Mutating a minibinder against an Idiomarina acetyltransferase

The target was UDP-4-amino-4,6-dideoxy-N-acetyl-beta-L-altrosamine N-acetyltransferase from Idiomarina, with this sequence: MIEFNGDKLREMTEDDLPQVLEWRNHPDVRKNMYTYHEISPDEHQKWFEQVSKDPSVRLFVFESNNTPLGFVSFTNISQQHRRADWAFYSGDLKKKGLGSRMESLALLYAFEELKLNKLCCEVLSFNEPVVKFHQRFGFEIEGTLKAHYCRDSELFDVIQLALFKDNWAATKEQIMSRVNNG

The starting design was a 91-residue minibinder: MSKEEREKMLQKQLDAVFKEKNKKARAVGRRMVVVKERIKRLKAEGEEENAEEIEELEARLAELRKTNAKIVAYFNPKIDELERKIDENQR

Folding the sequences together gives this model.
Amino acid sequence: MIEFNGDKLREMTEDDLPQVLEWRNHPDVRKNMYTYHEISPDEHQKWFEQVSKDPSVRLFVFESNNTPLGFVSFTNISQQHRRADWAFYSGDLKKKGLGSRMESLALLYAFEELKLNKLCCEVLSFNEPVVKFHQRFGFEIEGTLKAHYCRDSELFDVIQLALFKDNWAATKEQIMSRVNNG
Amino acid sequence: MSKEEREKMLQKQLDAVFKEKNKKARAVGRRMVVVKERIKRLKAEGEEENAEEIEELEARLAELRKTNAKIVAYFNPKIDELERKIDENQR
């Protein structure tokens, strides 16, 4: 668990499954995900059972003042290579500053609890606002997987982003001050 | 210039500004990581015994934080302006 100024990332439990599924299936969230179809409760339960036993996966619910407001995951956690992938989605797409608060705590966890050198994510090329959002936190575009994703018979690139420990070290205080001024 | 061409031009400019900001931030961050790790080791070996060196390193870290604050102050307004132009172009 990571906690800062009334915000926290707490471990996801089975009791969170209905809420997290509702967030995941929201049309404005779902359209930006690799898996485009609406996720069934049985799919969601099976996924949770599988990943709960996987030490390379950590799942969190973001809370503000004990109110669940988002989902954050880390996958492919490698202590050997000091890297992981991450993803998030908001429980309230209209709440200003929520994404920044979730990302700020996710970065704090990644670099100070997991002690990573590198945190990675992938973004579908049409989701330009999320690419720029990550770049404001210091993520760099490392690559583009050309014509990597197909939806409705159309091919899209996938943007590969990474944030490094040395950039986090330089930017942590500025990033965390945004949460305080929220 | 078409709306699409202008969008592409502005996105490319914004990416370049992020890239330059990140390059400078990482340079400062590499130095900060070294200083922070040395402080951590000195504290583990004997905080009172190493107090003078820890104080010097903390002062060094404070100067690196000031350098980063200047980087942020220089680049963030440029990023904000480019994002505003992109928003205007998309309307």

Two binder helices lay across a site running from the target's Glu128, Lys132 and Arg136, past Glu140, to the stretch from Phe164 to Gln174. Every residue mentioned with a number above 100 belongs to the target, and the rest to the binder. All structures were computed, and so was each verdict on whether binding rose, fell or held; nothing was measured.

The first mutant changed Arg26 to Asp and Arg65 to Gln. Arg26 had formed salt bridges with Glu140 and Asp166, and Arg65 with Glu173. It ranked lower than the start. The binder sat differently, with Asp26 hydrogen bonding to Asn167 and Gln65 lacking a steady partner. These acidic patches probably preferred positive neighbours.

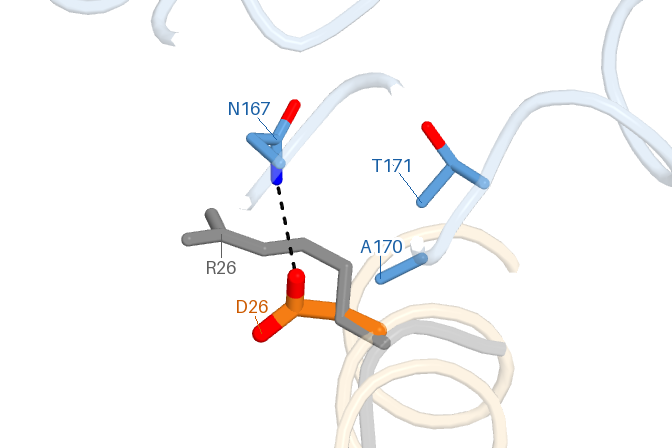
Arg26 to Asp near Asn167, Ala170 and Thr171, with the old binder overlaid on the new pose, the old side chain gray, the new orange and target residues blue. Only one of the repeated predictions is pictured each time, with dashes for its possible hydrogen bonds; a bond that most other predictions lack is treated as absent in the text.

Next came Gln11 to Glu and Arg65 to Leu. Gln11 had hydrogen bonded to Glu128 and Lys132, while Arg65 paired with Glu173. This also ranked lower. Glu11 found Arg136, but Leu65 made no lasting contact and Glu37 lost its salt bridge to Lys165. The new pairing apparently did not cover the losses.

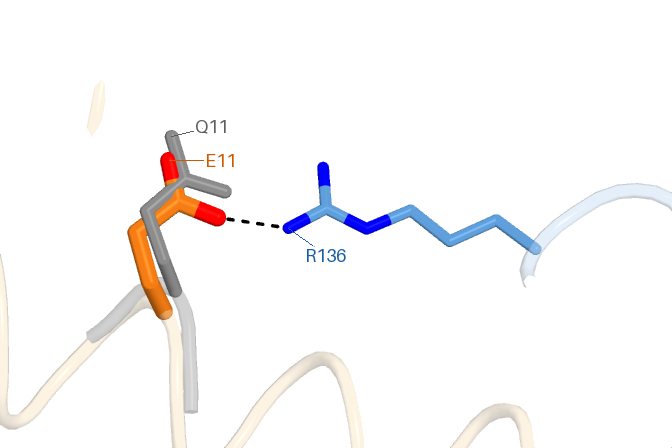
Gln11 to Glu beside Arg136, with the old binder overlaid on the new pose.

Arg65 to Gln was then tried alone, replacing the partner of Glu173. The ranking dropped. Gln65 had no stable contact, the binder shifted, and Gln11 and Leu14 let go of Lys132. The salt bridge may have helped hold this design in place.

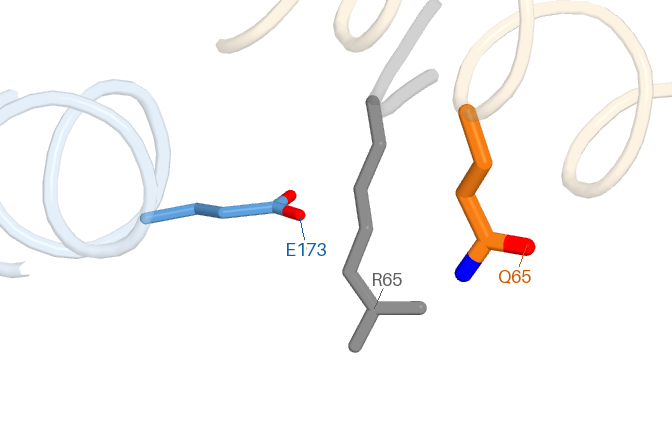
Arg65 to Gln near Glu173.

Leu14 to Lys altered a residue that rested against Lys132. The mutant ranked lower, and its placement on the target was uncertain. Plausibly, leucine suited the hydrocarbon stem of Lys132, whereas another lysine brought repulsion.

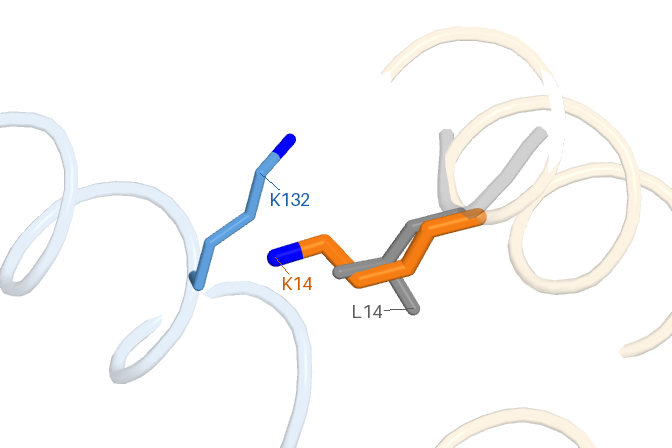
Leu14 to Lys beside Lys132, overlaid on the earlier pose.

Lys36 to Glu reversed the charge of a residue that only grazed Ala169. It ranked far higher and became the best design so far. Glu36 formed a salt bridge with Lys172, and Asn22 traded its hydrogen bond to the Phe139 backbone for one to Asn167. Placing an acid by Lys172 likely outweighed the loss of the bonds from Gln11 and Asp15 to Lys132. Subsequent mutants were built on Glu36.

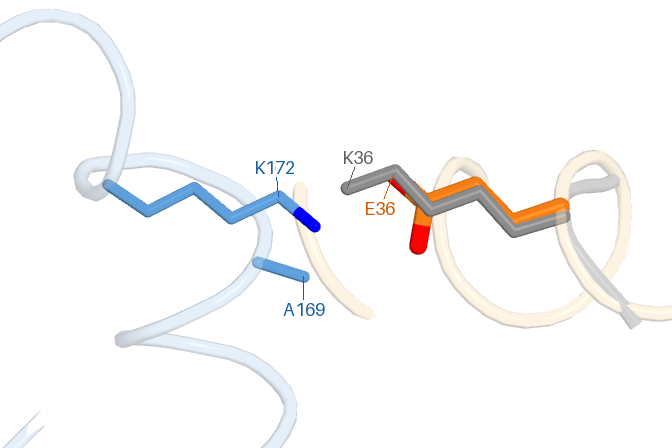
Lys36 to Glu with Ala169 and Lys172.

The next mutant combined Phe18 to Leu, Ala25 to Tyr, Arg30 to Ala and Arg65 to Glu. Phe18 had lain against Gln135 and Arg136, Ala25 had skimmed Asp166, Asn167 and Ala170, and the arginines had paired with Asp166 and Glu173. It ranked far lower, with no reliable binding mode. Lost charge pairs or crowding by tyrosine could have been responsible.

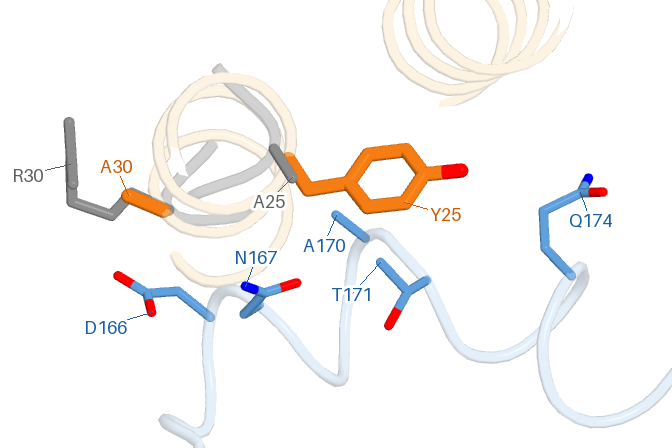
Ala25 to Tyr and Arg30 to Ala near Asp166, Asn167 and Ala170.

Leu14 to Tyr, Phe18 to Lys, Arg26 to Glu and Gly29 to Ser came together. The old residues had met, respectively, Lys132, Gln135 and Arg136, the Glu140 and Asp166 pocket, and, faintly, Asp166, Ala169 and Ala170. The ranking fell steeply, and the model could not place the binder confidently. Lys18 and Glu26 would each have faced like charges, a possible cause.

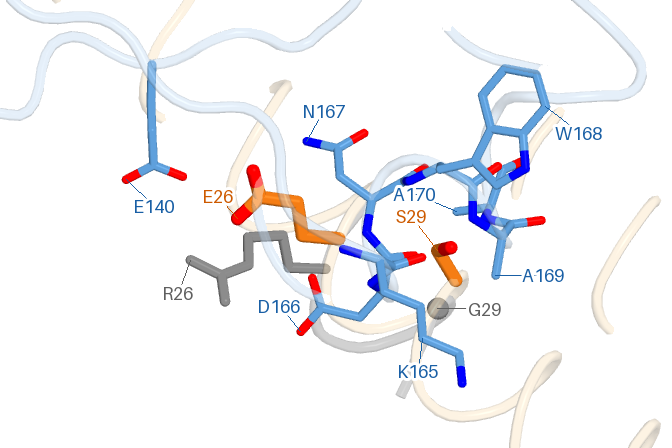
Arg26 to Glu and Gly29 to Ser near Glu140, Asp166 and Ala169, overlaid on the earlier pose.

Another mutant carried Gln11 to Tyr, Phe18 to Gln, Glu36 to Asp and Ile79 to His. Gln11 now only brushed Glu128 and Lys132, Phe18 covered Gln135 and Arg136, Glu36 held Lys172, and Ile79 grazed Arg136. It ranked much lower and gave no trustworthy pose. Losing the ring and shortening the acid were both suspects.

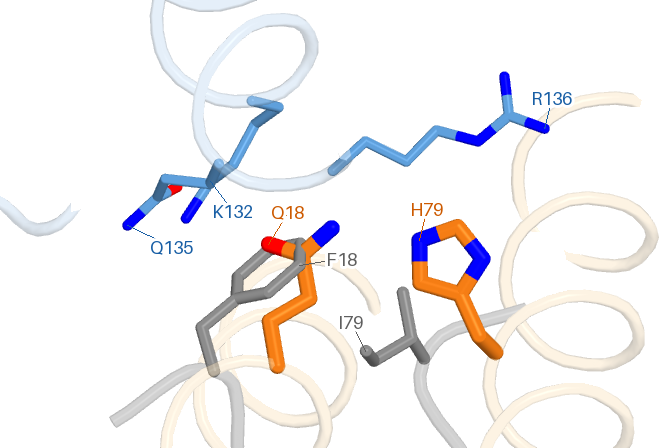
Phe18 to Gln and Ile79 to His around Lys132, Gln135 and Arg136.

Glu37 to Gln and Ile79 to Asp replaced the salt bridge partner of Lys165 and a slight contact with Arg136. This pair ranked far lower. The binder moved, Gln37 scarcely reached Lys165, and Asp79 found no steady partner. Lys165 may have needed a full negative charge, though neither mutation was tested alone.

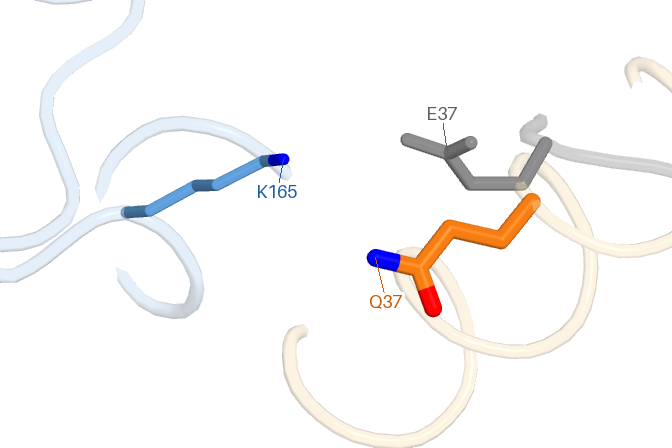
Glu37 to Gln beside Lys165.

Then came Val33 to Thr, Ile79 to Val, Asp80 to Asn and Glu83 to Asp. Val33 had leaned on Lys165, while Ile79 brushed Arg136 and both acids formed salt bridges with it. Conservative as they looked, together they ranked far lower and left the pose in doubt. Neutralizing one acid and shortening the other may have loosened the hold on Arg136.

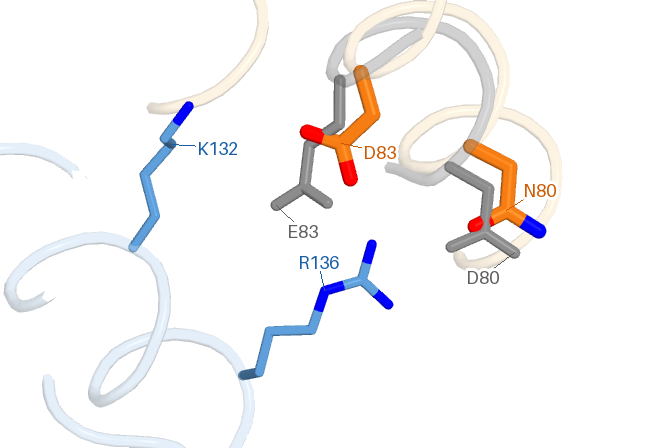
Glu83 to Asp and Asp80 to Asn near Lys132 and Arg136, overlaid on the earlier pose.

Arg26 to Met, Met32 to Phe, Glu36 to Ile and Glu37 to Gln followed. Met32 had covered Ala169 and Ala170, and the others had paired with Glu140 and Asp166, with Lys172, and with Lys165. The result ranked much lower, without a dependable structure for the complex. Stripping so much complementary charge was the likely reason.

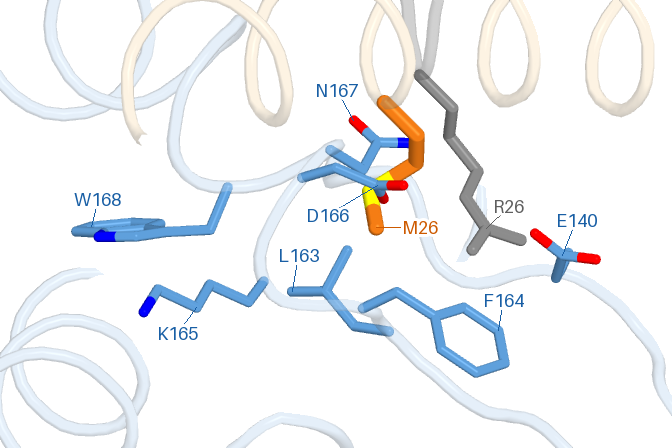
Arg26 to Met near Glu140, Phe164 and Asp166, overlaid on the earlier pose.

The next set was Asn22 to Ala, Ala27 to Pro, Glu37 to Asp and Asn68 to Tyr. Asn22 had hydrogen bonded to Asn167, Glu37 had held Lys165, and Asn68 had bonded to the Ala170 backbone; Ala27 had no regular partner. It ranked far lower, and its placement was unresolved. Proline tends to break helices, but blame could not be assigned.

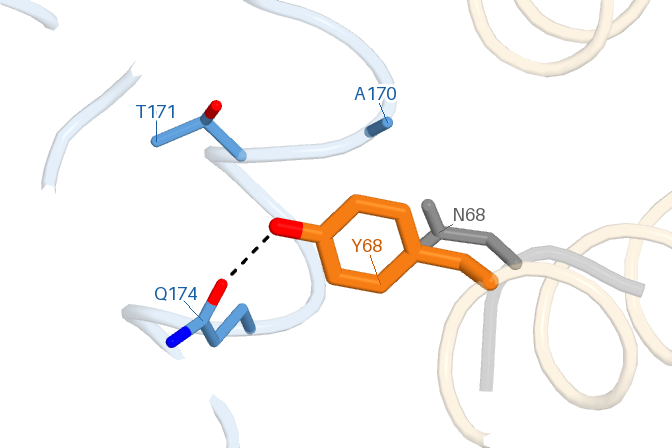
Asn68 to Tyr near Ala170, Thr171 and Gln174.

Gln11 to Tyr and Phe18 to Tyr changed a light contact with Glu128 and Lys132 and the ring lying on Gln135 and Arg136. The mutant ranked about level with the best design so far and was not kept. Tyr11 settled against Glu128 and Lys132, Tyr18 preserved the old packing, and Asp87 gained a salt bridge to Lys132. Either ring seemed to serve at position 18.

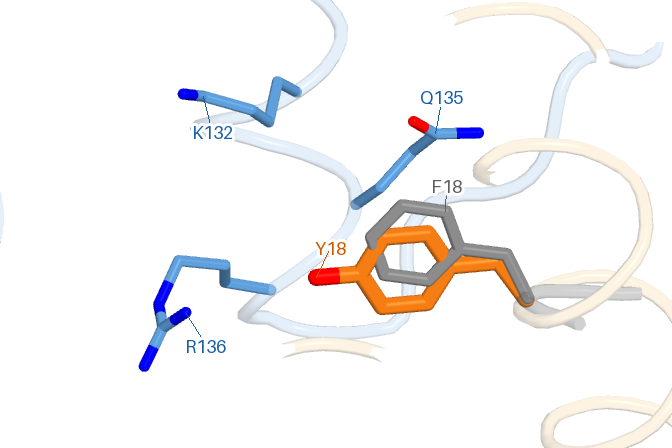
Phe18 to Tyr with Lys132, Gln135 and Arg136.

Phe18 to Thr was paired with Asn76 to Thr, replacing that same ring and a residue at the edge of Gln174. Down went the ranking, by a wide margin. Thr76 remained marginal, Thr18 lost steady contact, and Leu14 and Met32 came off Lys132 and Ala170. Threonine was probably too small to stand in for the ring.

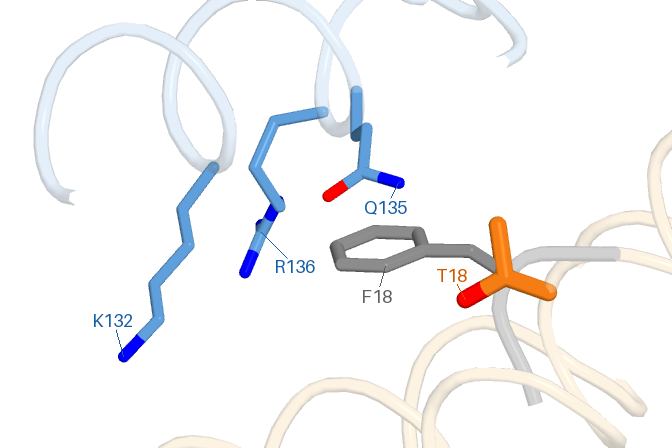
Phe18 to Thr near Lys132, Gln135 and Arg136.

Leu14 to Glu, Phe18 to Gln, Glu36 to Asp and Val72 to Thr were made together. The originals had touched Lys132, Gln135 and Arg136, Lys172, and, lightly, Gln174. This ranked far lower. Thr72 packed against Gln174, but Glu14 and Gln18 hardly met the target, and Asp36 lost Lys172. Aspartate seemed too short, and the polar replacements at 14 and 18 seemed to pack poorly.

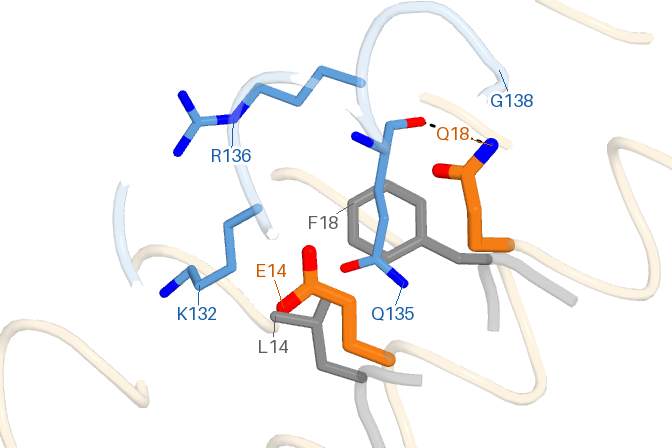
Phe18 to Gln and Leu14 to Glu near Lys132, Gln135 and Arg136.

The next mutant brought Gln11 to Met, Leu64 to Tyr, Arg65 to Asn and Asn68 to Tyr. Gln11 had brushed Glu128 and Lys132, Leu64 had no steady contact, Arg65 paired with Glu173, and Asn68 bonded to Ala170. It ranked higher, and all four mutations were carried forward. Met11 lay against Lys132, Asn65 hydrogen bonded to Glu173, and Tyr68 spread over Ala170, Thr171 and Gln174, while Tyr64 stayed clear. Broader packing and the new hydrogen bond may together have offset the lost salt bridge.

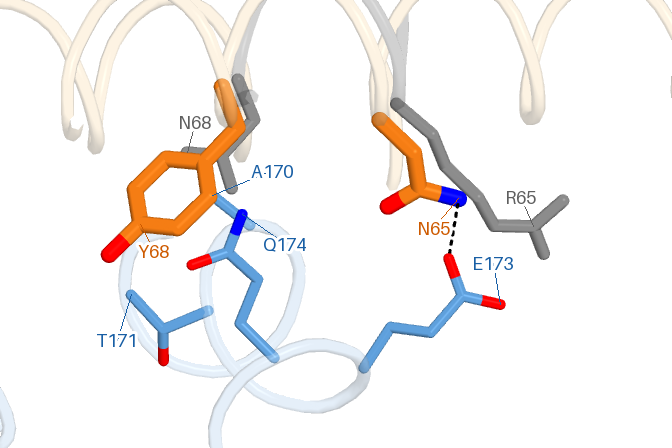
Asn68 to Tyr and Arg65 to Asn with Ala170, Thr171, Glu173 and Gln174.

Met32 to Tyr replaced the side chain covering Ala169 and Ala170. It ranked lower than the best design so far. Tyr32 kept Ala169 but exchanged Ala170 for Lys172. Flexible methionine probably fitted over the alanines better than a rigid ring.

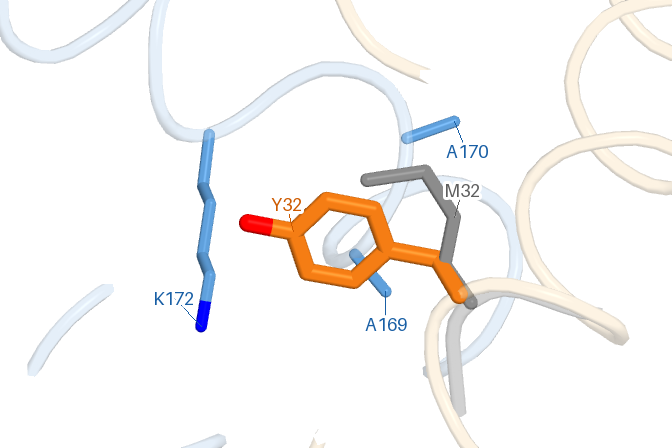
Met32 to Tyr with Ala169, Ala170 and Lys172.

Glu7 to His came with Val72 to Ala. Glu7 had sat near the like-charged Glu128, and Val72 had grazed Gln174. The pair ranked higher and was kept. His7 packed against Glu128 and hydrogen bonded to it, while Ala72 remained peripheral. Relief of repulsion was the likelier explanation, although the mutations were not separated.

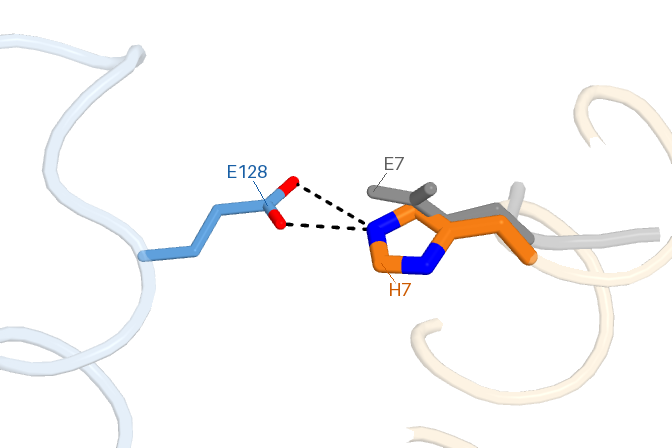
Glu7 to His beside Glu128.

That mutant was the overall best, ranking far higher than the start, with a confidently predicted interface: MSKEERHKMLMKQLDAVFKEKNKKARAVGRRMVVVEERIKRLKAEGEEENAEEIEELEARLAEYNKTYAKIAAYFNPKIDELERKIDENQR

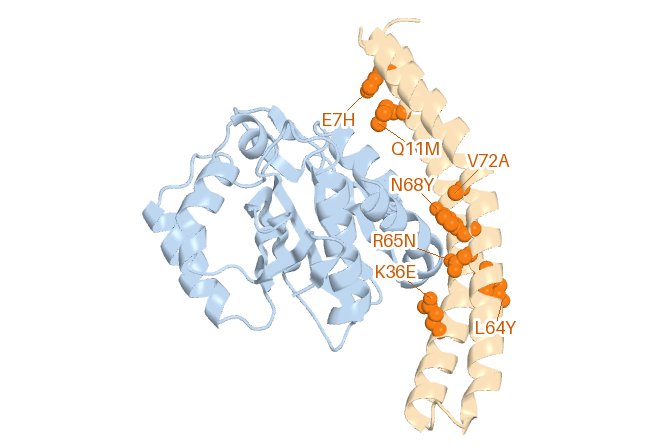
The final complex, with the target pale blue, the binder pale orange and side chains that differ from the start as orange spheres.

The predictions favored a binder that matched the target's charges patch by patch. That meant arginines at 26 and 30 facing the Glu140 and Asp166 region, glutamates at 36 and 37 reaching Lys172 and Lys165, and acids at 80 and 83 beside Arg136. The clearest single-mutation evidence was for Glu36.

Between the charges, they favored leucine at 14 against Lys132, an aromatic ring at 18 over Gln135 and Arg136, and methionine at 32 over Ala169 and Ala170. His7, Met11, Asn65 and Tyr68 were favored too, but only as parts of combinations. The things to avoid, in these models, were like charges facing each other, shortened or neutralized salt bridge partners, loss of the ring at 18, and leaving Glu173 without a partner.